# Shaping a minibinder against a DUF2490 protein from Legionella septentrionalis

The target was a DUF2490 domain-containing protein from Legionella septentrionalis, or possibly one domain of it: MKINNLFSLLMLLFSSTLFAGKTFTGSWDGITLTTDPHKPFFFYFQTEGRFYNSYVRDELFTRSAIGYSASKKLSLWAGYDFFQSLHDSKEIVQGVWQQGQYQLIDVEKLTFTWRSRLEERFATFGAGTALRLRNRALIQFNKLIQNKLSPIIYDEVFLNLNHPDWVSSKTLSQNRFFLGARFPVKENTSVVMGYINRQNYNTYETTQDQVLSIMLEVTIE

The starting design was a minibinder of 66 residues: DKMEELIDKIIDAGKSVIIKDYDDEEQFVRRFRRELLKRKLSKALKAEVIVQPDGSYLIRAVKKKQ

Folding the sequences together gives this model.
């Protein structure tokens, strides 16, 4: 598959979901820490503030995970997510999840990675466990611009596998599209920044978020 | 606060309430569900939301059929 055809496919998948009743703007700013993924087991930690043009939507997000390098191309993960409203600290969503990540293409100029994650989610504002499946396709163009900057594009589809009252009645829960780049800062440290469009297919209406994402990514040896 | 007053009208008086501030609709629904859990009503009741032509939300409690 030629690079232009793959990029065009991802843009077509993204464009098919651009209908929303309300639009919010925001920024997601955070840090990730990952231990060496070439060892059999590795650890991942993430903390992120999510801020919007509506302050009642602001939230704190953290993630902790253990990964296993099953092969050079395949990693298996288990993790925990914590979301808390910054406006109402009693509003908390927690989840545990299991993931497989597979590197479909790994050549000098380009990587293509698939990720599938099954989540079990709990909320302080609703009864019942929500089951959600996420699938992500990610392309990175290695050091394409000025032999430093690596463009990144991904699309992620979120599917509700059941429907407790506190999640959408729709199977398609969310679509998340990213367009941005990785900037190396120093050894083992990069900044990934870009644009996220998040389509939320809520029971009552579709909303979207237009987000500036800034992530400091650190690998710990 | 205003959200608790509106929730009391919905639960205690059985009334429908119109929410005019779109920024608060998901928060209002979450707080309403949390109040149902606190009052041990979440198995009997759920929120029903109807989007009005002007974009406002009509919210009421309805009985669960289970």
């Amino acid at each position: 598959m030629k690079i232009n055809n793959l990029f065009s496919l991802l843009m077509l998948l993204f464009s098919s979901t651009l209908f929303a009743g309300k639009t919010f703007t925001g920024s997601w700013d955070g840090i990730t820490l990952t231990t060496d993924p070439h060892k059999p087991f590795f650890f991942y930690f993430q903390t992120e503030g999510r801020f919007y043009n509506s302050y009642v939507r602001d939230e704190l997000f953290t993630r902790s995970a253990i990964g296993y390098s099953a092969s050079k191309k395949l990693s298996l993960w288990a993790g925990y997510d914590f979301f808390q409203s910054l406006h109402d600290s009693k509003e908390i969503v927690q989840g545990v999840w299991q993931q497989g990540q597979y590197q479909l293409i790994d050549v000098e100029k380009l990587t293509f990675t698939w990720r599938s994650r099954l989540e079990e989610r709990f909320a302080t504002f609703g009864a019942g466990t929500a089951l959600r499946l996420r699938n992500r396709a990610l392309i990175q163009f290695n050091k394409l611009i000025q032999n430093k900057l690596s463009p990144i594009i991904y699309d992620e589809v979120f599917l509700n596998l059941n429907h407790p009252d506190w999640v959408s009645s729709k199977t398609l829960s969310q679509n998340r599209f990213f367009l941005g780049a990785r900037f190396p800062v120093k050894e083992n440290t990069s900044v990934v920044m870009g644009y996220i469009n998040r389509q939320n297919y809520n029971t009552y209406e579709t909303t979207q978020d237009q987000v500036l994402s800034i992530m400091l990514e650190v690998t710990i040896e | 606060d205003k959200m608790e007053e509106l929730i009391d009208k919905i639960i205690d008086a059985g009334k429908s309430v119109i929410i005019k501030d779109y920024d608060d609709e998901e928060q209002f629904v979450r707080r309403f569900r949390r109040e149902l859990l606190k009052r041990k009503l979440s198995k009997a009741l759920k929120a029903e939301v109807i989007v009005q032509p002007d974009g406002s939300y009509l919210i009421r409690a309805v009985k669960k059929k289970q």

In the starting model, the binder's second helix lay across a site made largely of target loops. These offered acidic side chains (D88, E91 and D165), aromatic rings (F125 and W166) and a stretch of small residues (G126 and A127). The binder's second and third strands met the target at Y204. All structures and binding effects described here were computed, and none has been tested in the laboratory.

## The second helix and its surroundings

The first mutant, D to H at position 23, ranked about level with the starting design. In the second helix, binder D23 had rested against target S54. The larger histidine hydrogen-bonded to S54 and also reached target F24, V56 and R57, while elsewhere the salt bridge from binder E25 to target K22 disappeared. Broader contact brought no net benefit, so the start remained the working design, the best so far and the basis for the next mutant.

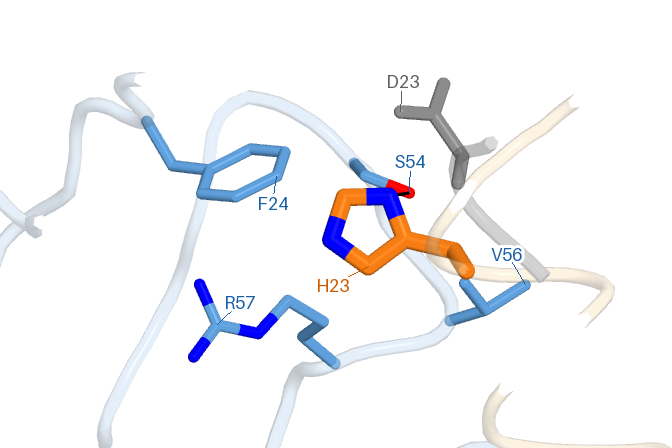
D to H at position 23, with the old side chain in gray, the new one in orange and target F24, S54, V56 and R57 in blue. These views use one predicted model apiece and draw its polar contacts as dashes; the discussion ignores those that don't recur across predictions.

Combining Q to L at position 27 with R to Q at position 34 gave a far poorer predicted binder. Binder Q27 had hydrogen-bonded to target H87, and R34, two helical turns along, had formed a salt bridge with target D88 while lying against F125. Leucine has no polar group and glutamine no charge, so either loss could have mattered. The mutant could not be placed reliably on the target and was dropped.

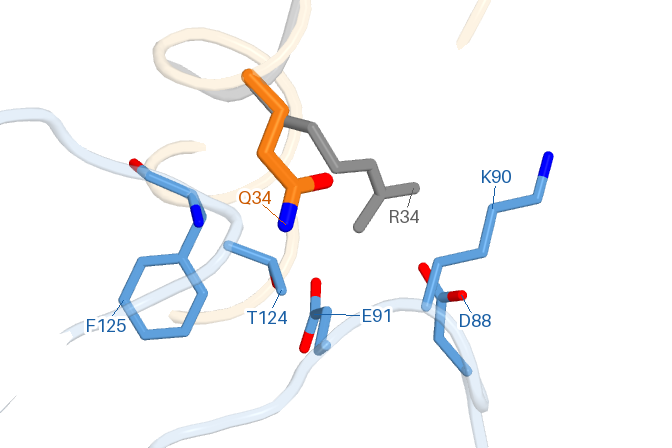
R to Q at position 34, laid onto the earlier design's pose beside target D88, K90, E91, T124 and F125.

With Y to I at position 22 and Q to E at position 27, computed binding went down sharply. This pair removed the binder ring that had leaned on target K22 and put a negative charge on the partner of target H87. Repulsion from nearby target D88 and E91 was plausible, but no dependable complex emerged to show it. Neither mutation was kept.

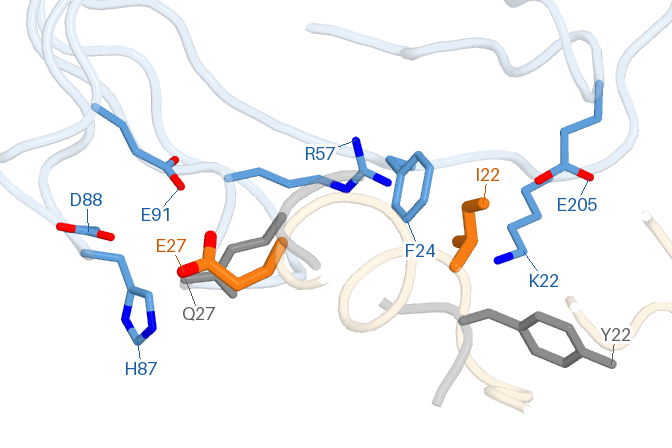
Y to I at position 22 and Q to E at position 27, laid onto the earlier design's pose with target K22, F24, R57, H87, D88, E91 and E205.

D to E at position 8, together with K to A at position 15, left predicted binding essentially unchanged. These binder positions, in the first helix and a loop, made no lasting contact with the target before or after mutation, which fitted the neutral result. The working design stayed as it was.

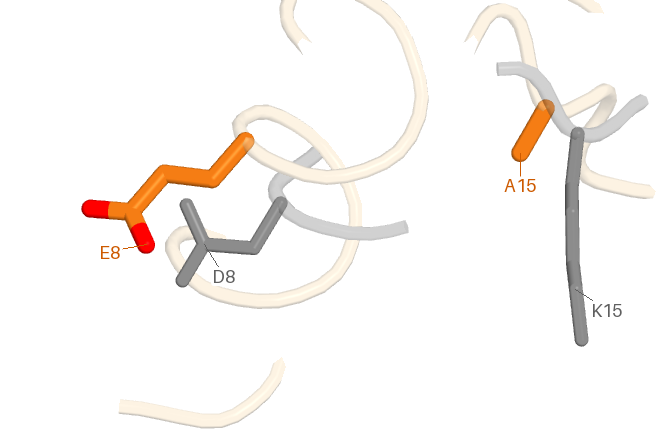
D to E at position 8 and K to A at position 15, with no target residue near enough to be drawn.

## The helix face over target F125

A mutant carrying R to Y at position 34 and V to T at position 51 ranked far worse. Tyrosine could not reproduce the salt bridge to target D88, and threonine brought a hydroxyl to a second-strand position that had made nonpolar contact with target Y204. The binder's placement became uncertain, and the pair was discarded with its effects unseparated.

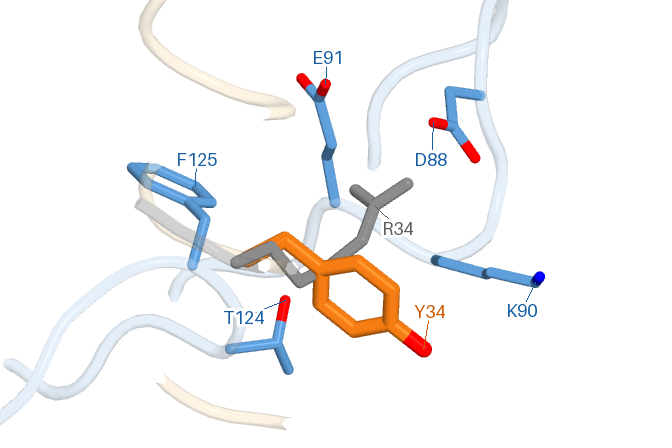
R to Y at position 34, with target D88, K90, E91, T124 and F125.

On its own, R to L at position 30 was predicted to weaken binding greatly. Binder R30 had lain along target E91 and F125 and paired its charge with E91. Leucine offered hydrocarbon without charge, and the model found no convincing arrangement for the complex. The position appeared to need a long, positive side chain, and arginine stayed.

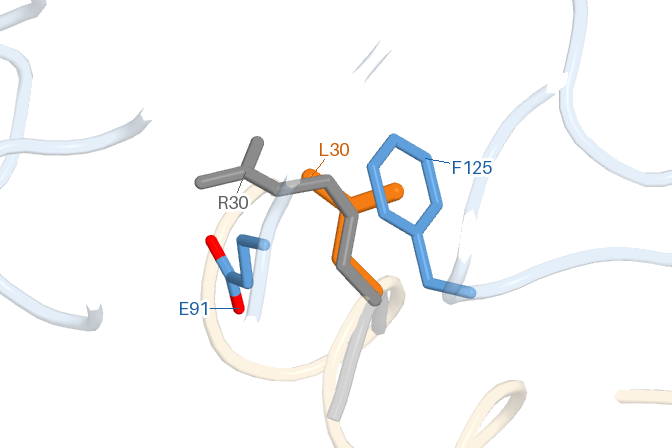
R to L at position 30, laid onto the earlier design's pose next to target E91 and F125.

R to K at position 34 also made a far poorer predicted binder, with no trustworthy bound structure. Lysine preserved the positive charge, so charge alone was evidently insufficient here. Arginine reaches farther and ends in a flat guanidinium group, which may have let it engage target D88 while resting on F125. The working design retained R34.

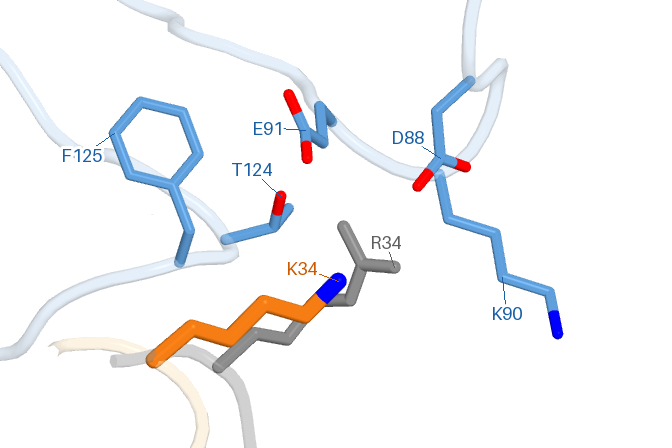
R to K at position 34, with target D88, K90, E91, T124 and F125.

Computed binding went up with Q to A at position 27 and R to M at position 33. Binder A27 gave up the hydrogen bond to target H87 and settled against V56. Binder R33 had touched target D165 and W166 and hydrogen-bonded to the D165 backbone, whereas M33 lay against F125 and W166. A flexible, nonpolar methionine suits aromatic neighbors, although either mutation could have supplied the gain. Both entered the working design.

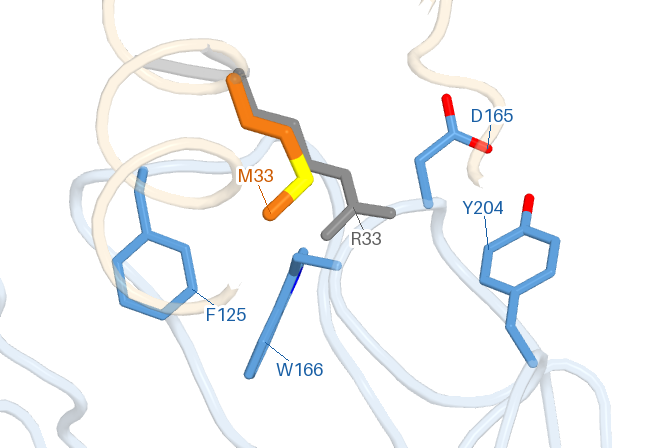
R to M at position 33, with target F125, D165, W166 and Y204.

The next mutant, D to T at position 23 with R to N at position 34, was expected to be a much weaker binder. In the updated working design, D23 hydrogen-bonded to target S54 and touched V56, while R34 formed salt bridges with target D88 and E91. The mutant had no well-defined position on the target and was rejected. Short, neutral asparagine was the likelier cause, given the earlier result with lysine, but threonine was not tested alone.

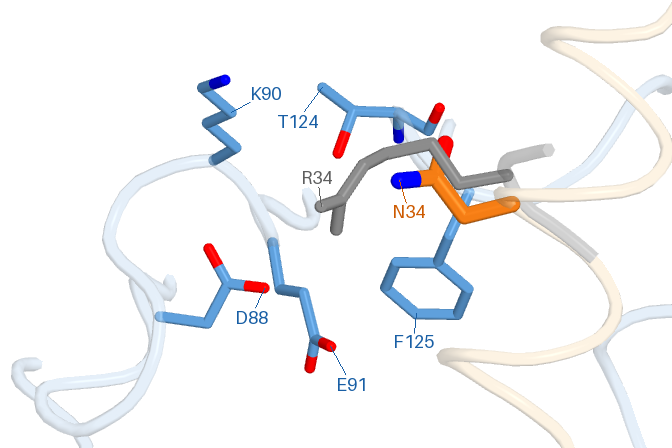
R to N at position 34, with target D88, K90, E91, T124 and F125.

D to A at position 23 and R to K at position 30 together produced a better predicted binder. Binder A23 traded the contacts with target S54 and V56 for one with R57. K30 stayed against target E91 and F125 and restored the E91 salt bridge, which R30 had lacked in the preceding working design. In the binder's third strand, Y57 and the G55 backbone gained hydrogen bonds to target K22, while A27 lost touch with target V56. This mutant became the working design.

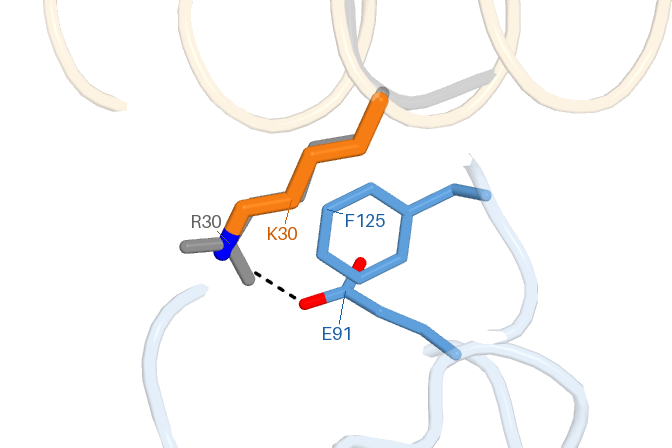
R to K at position 30, with target E91 and F125.

K to L at position 30 plus R to L at position 34 sent computed binding far down. The leucines removed the charges that had paired with target E91 and D88, and no credible complex was obtained. Although target F125 lay beside both positions, hydrophobic side chains apparently could not stand in for the salt bridges. The pair was set aside.

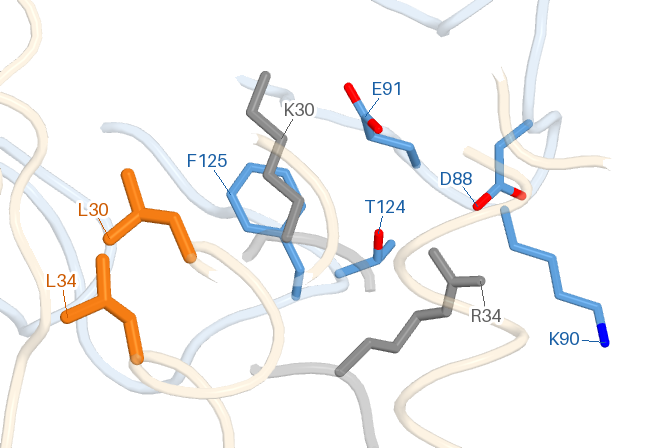
K to L at position 30 and R to L at position 34, laid onto the earlier design's pose with target D88, K90, E91, T124 and F125.

The reversal K to R at position 30 made no appreciable difference to the ranking. Arginine matched lysine's contacts with target E91 and F125, including the salt bridge, so position 30 accepted either basic residue where position 34 had not. The tie also suggested that the earlier gain owed more to A23 than to K30. The working design kept its lysine.

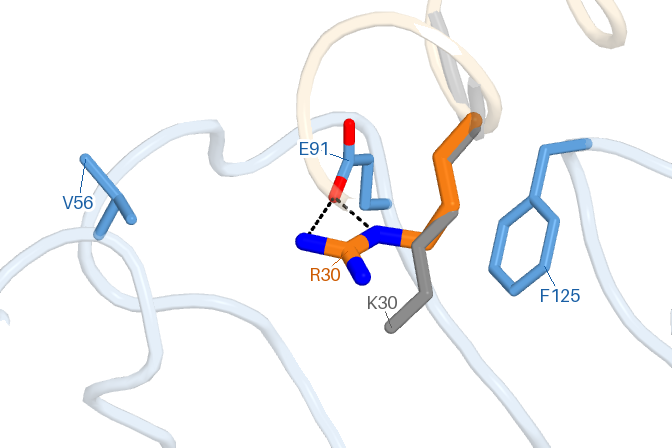
K to R at position 30, with target V56, E91 and F125.

## The helix ends, strands and loops

L to H at position 37 with G to Q at position 55 ranked far worse. Binder L37, late in the second helix, had fitted against target G126 and A127, a surface probably ill suited to a polar ring. Binder G55 had hydrogen-bonded through its backbone to target K22, and replacing glycine can restrict backbone shape. Without a reliable model of the bound mutant the cause stayed open, and neither mutation was adopted.

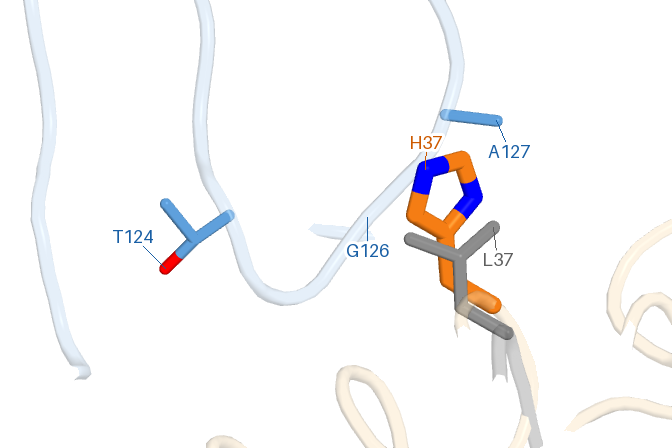
L to H at position 37, with target T124, G126 and A127.

Pairing D to S at position 21 with V to I at position 51 was predicted to weaken binding severely. Binder D21, in a loop, had only grazed target S54, and V51 had sat against target Y204. These modest contacts did not explain so large a fall. The mutant found no settled placement and was abandoned.

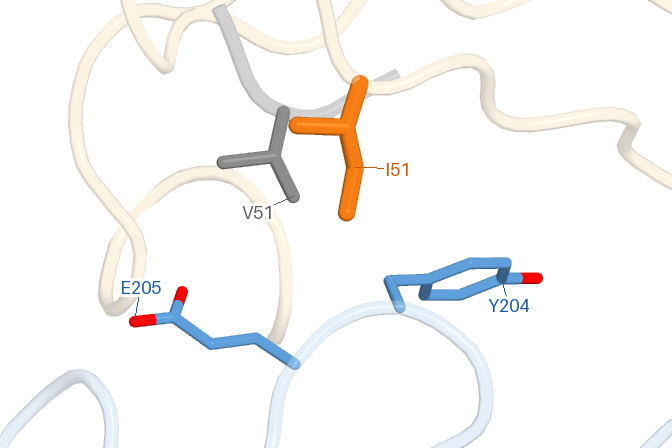
V to I at position 51, with target Y204 and E205.

E to M at position 25 was predicted to strengthen binding. In these models neither side chain at this second-helix position held a steady contact with the target. Elsewhere, binder A23 gained contact with target F24, V51 parted from target Y204, and G55 and Y57 lost their hydrogen bonds to target K22. The contacts gave no clear reason for the gain, which may have been indirect. M25 joined the working design.

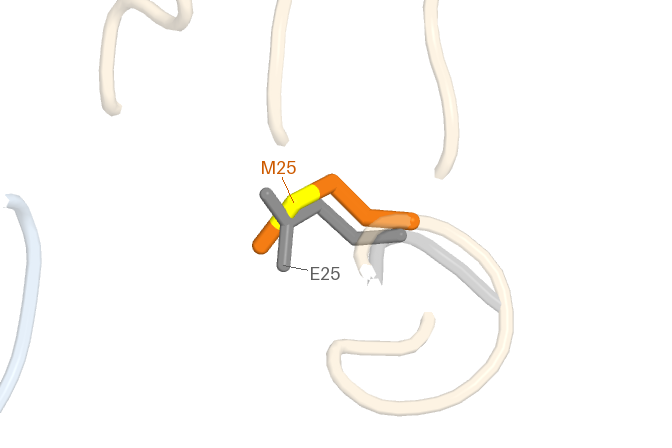
E to M at position 25, with no target residue near enough to be drawn.

Tried again in this background, K to R at position 30 left computed binding about where it was. Both side chains lay on target F125 and formed the salt bridge with E91, supporting the view that they were interchangeable here. Lysine remained.

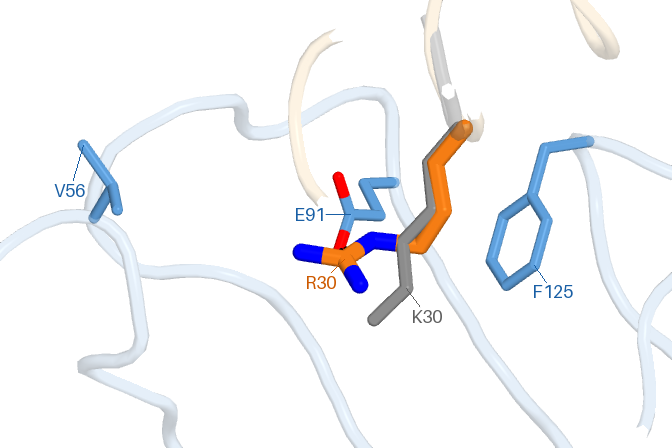
K to R at position 30, shown beside target V56, E91 and F125.

The mutant with V to I at position 49 ranked alongside the working design. This second-strand residue met the ring of target Y204 in either form. The extra carbon seemed to fit without reaching any new partner, and valine was retained.

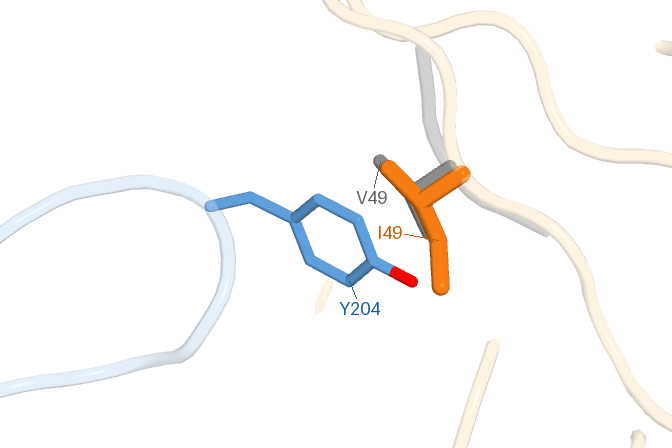
V to I at position 49, with target Y204.

K to G at position 40 and S to H at position 42 yielded a comparable predicted binder. Both lay in the binder loop after the second helix. Position 40 had no persistent target contact in either form, and serine and histidine alike only brushed target A127 and D165. Neither mutation was carried forward.

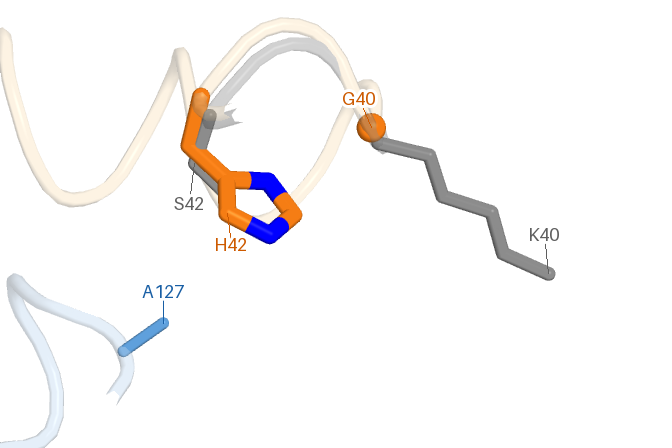
K to G at position 40 and S to H at position 42, with target A127.

## The interface as a whole

The best design overall was the working design established by E to M at position 25, and it ranked far better than the start. It also carried D to A at position 23, Q to A at position 27, R to K at position 30 and R to M at position 33, and its interface was modeled with confidence.

Its sequence was: DKMEELIDKIIDAGKSVIIKDYADMEAFVKRFMRELLKRKLSKALKAEVIVQPDGSYLIRAVKKKQ

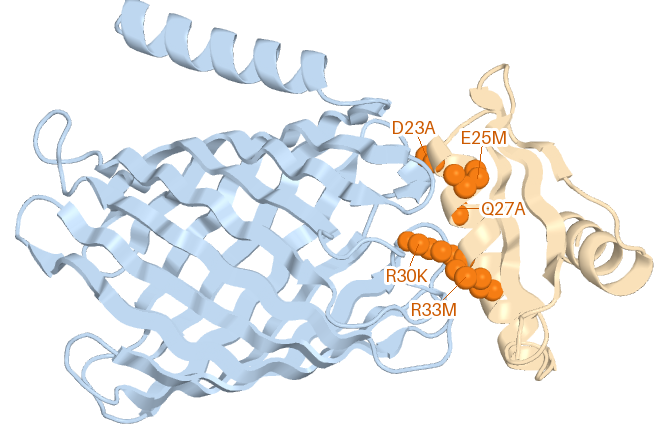
The whole final complex, with the target in pale blue, the binder in pale orange and side chains that differ from the start as orange spheres.

Against this target, the predictions favored a helix presenting positive charges to the acidic residues beside F125. Binder position 34 called for arginine, paired with target D88, and position 30 for lysine or arginine, paired with target E91. Nonpolar binder residues flanked this center: M33 against target F125 and W166, L37 against G126 and A127, and the small A23 and A27 against F24, R57 and V56. The benefit of A27 and M33 was seen only jointly, and methionine was favored over glutamate at position 25 without a steady contact.

Around the rim, binder Y22 lay against target F24, E205 and T207, and valine or isoleucine at position 49 covered target Y204. Binder E26 and K64 formed salt bridges with target R57 and D165, respectively, and Y57 hydrogen-bonded to target E205, though these binder residues were never varied.

The predictions argued most directly against replacing R34, even with lysine, and against leucine at position 30. They also counseled caution in changing binder D21, Y22, L37, V51 or G55, each of which was mutated only in pairs that ranked far worse.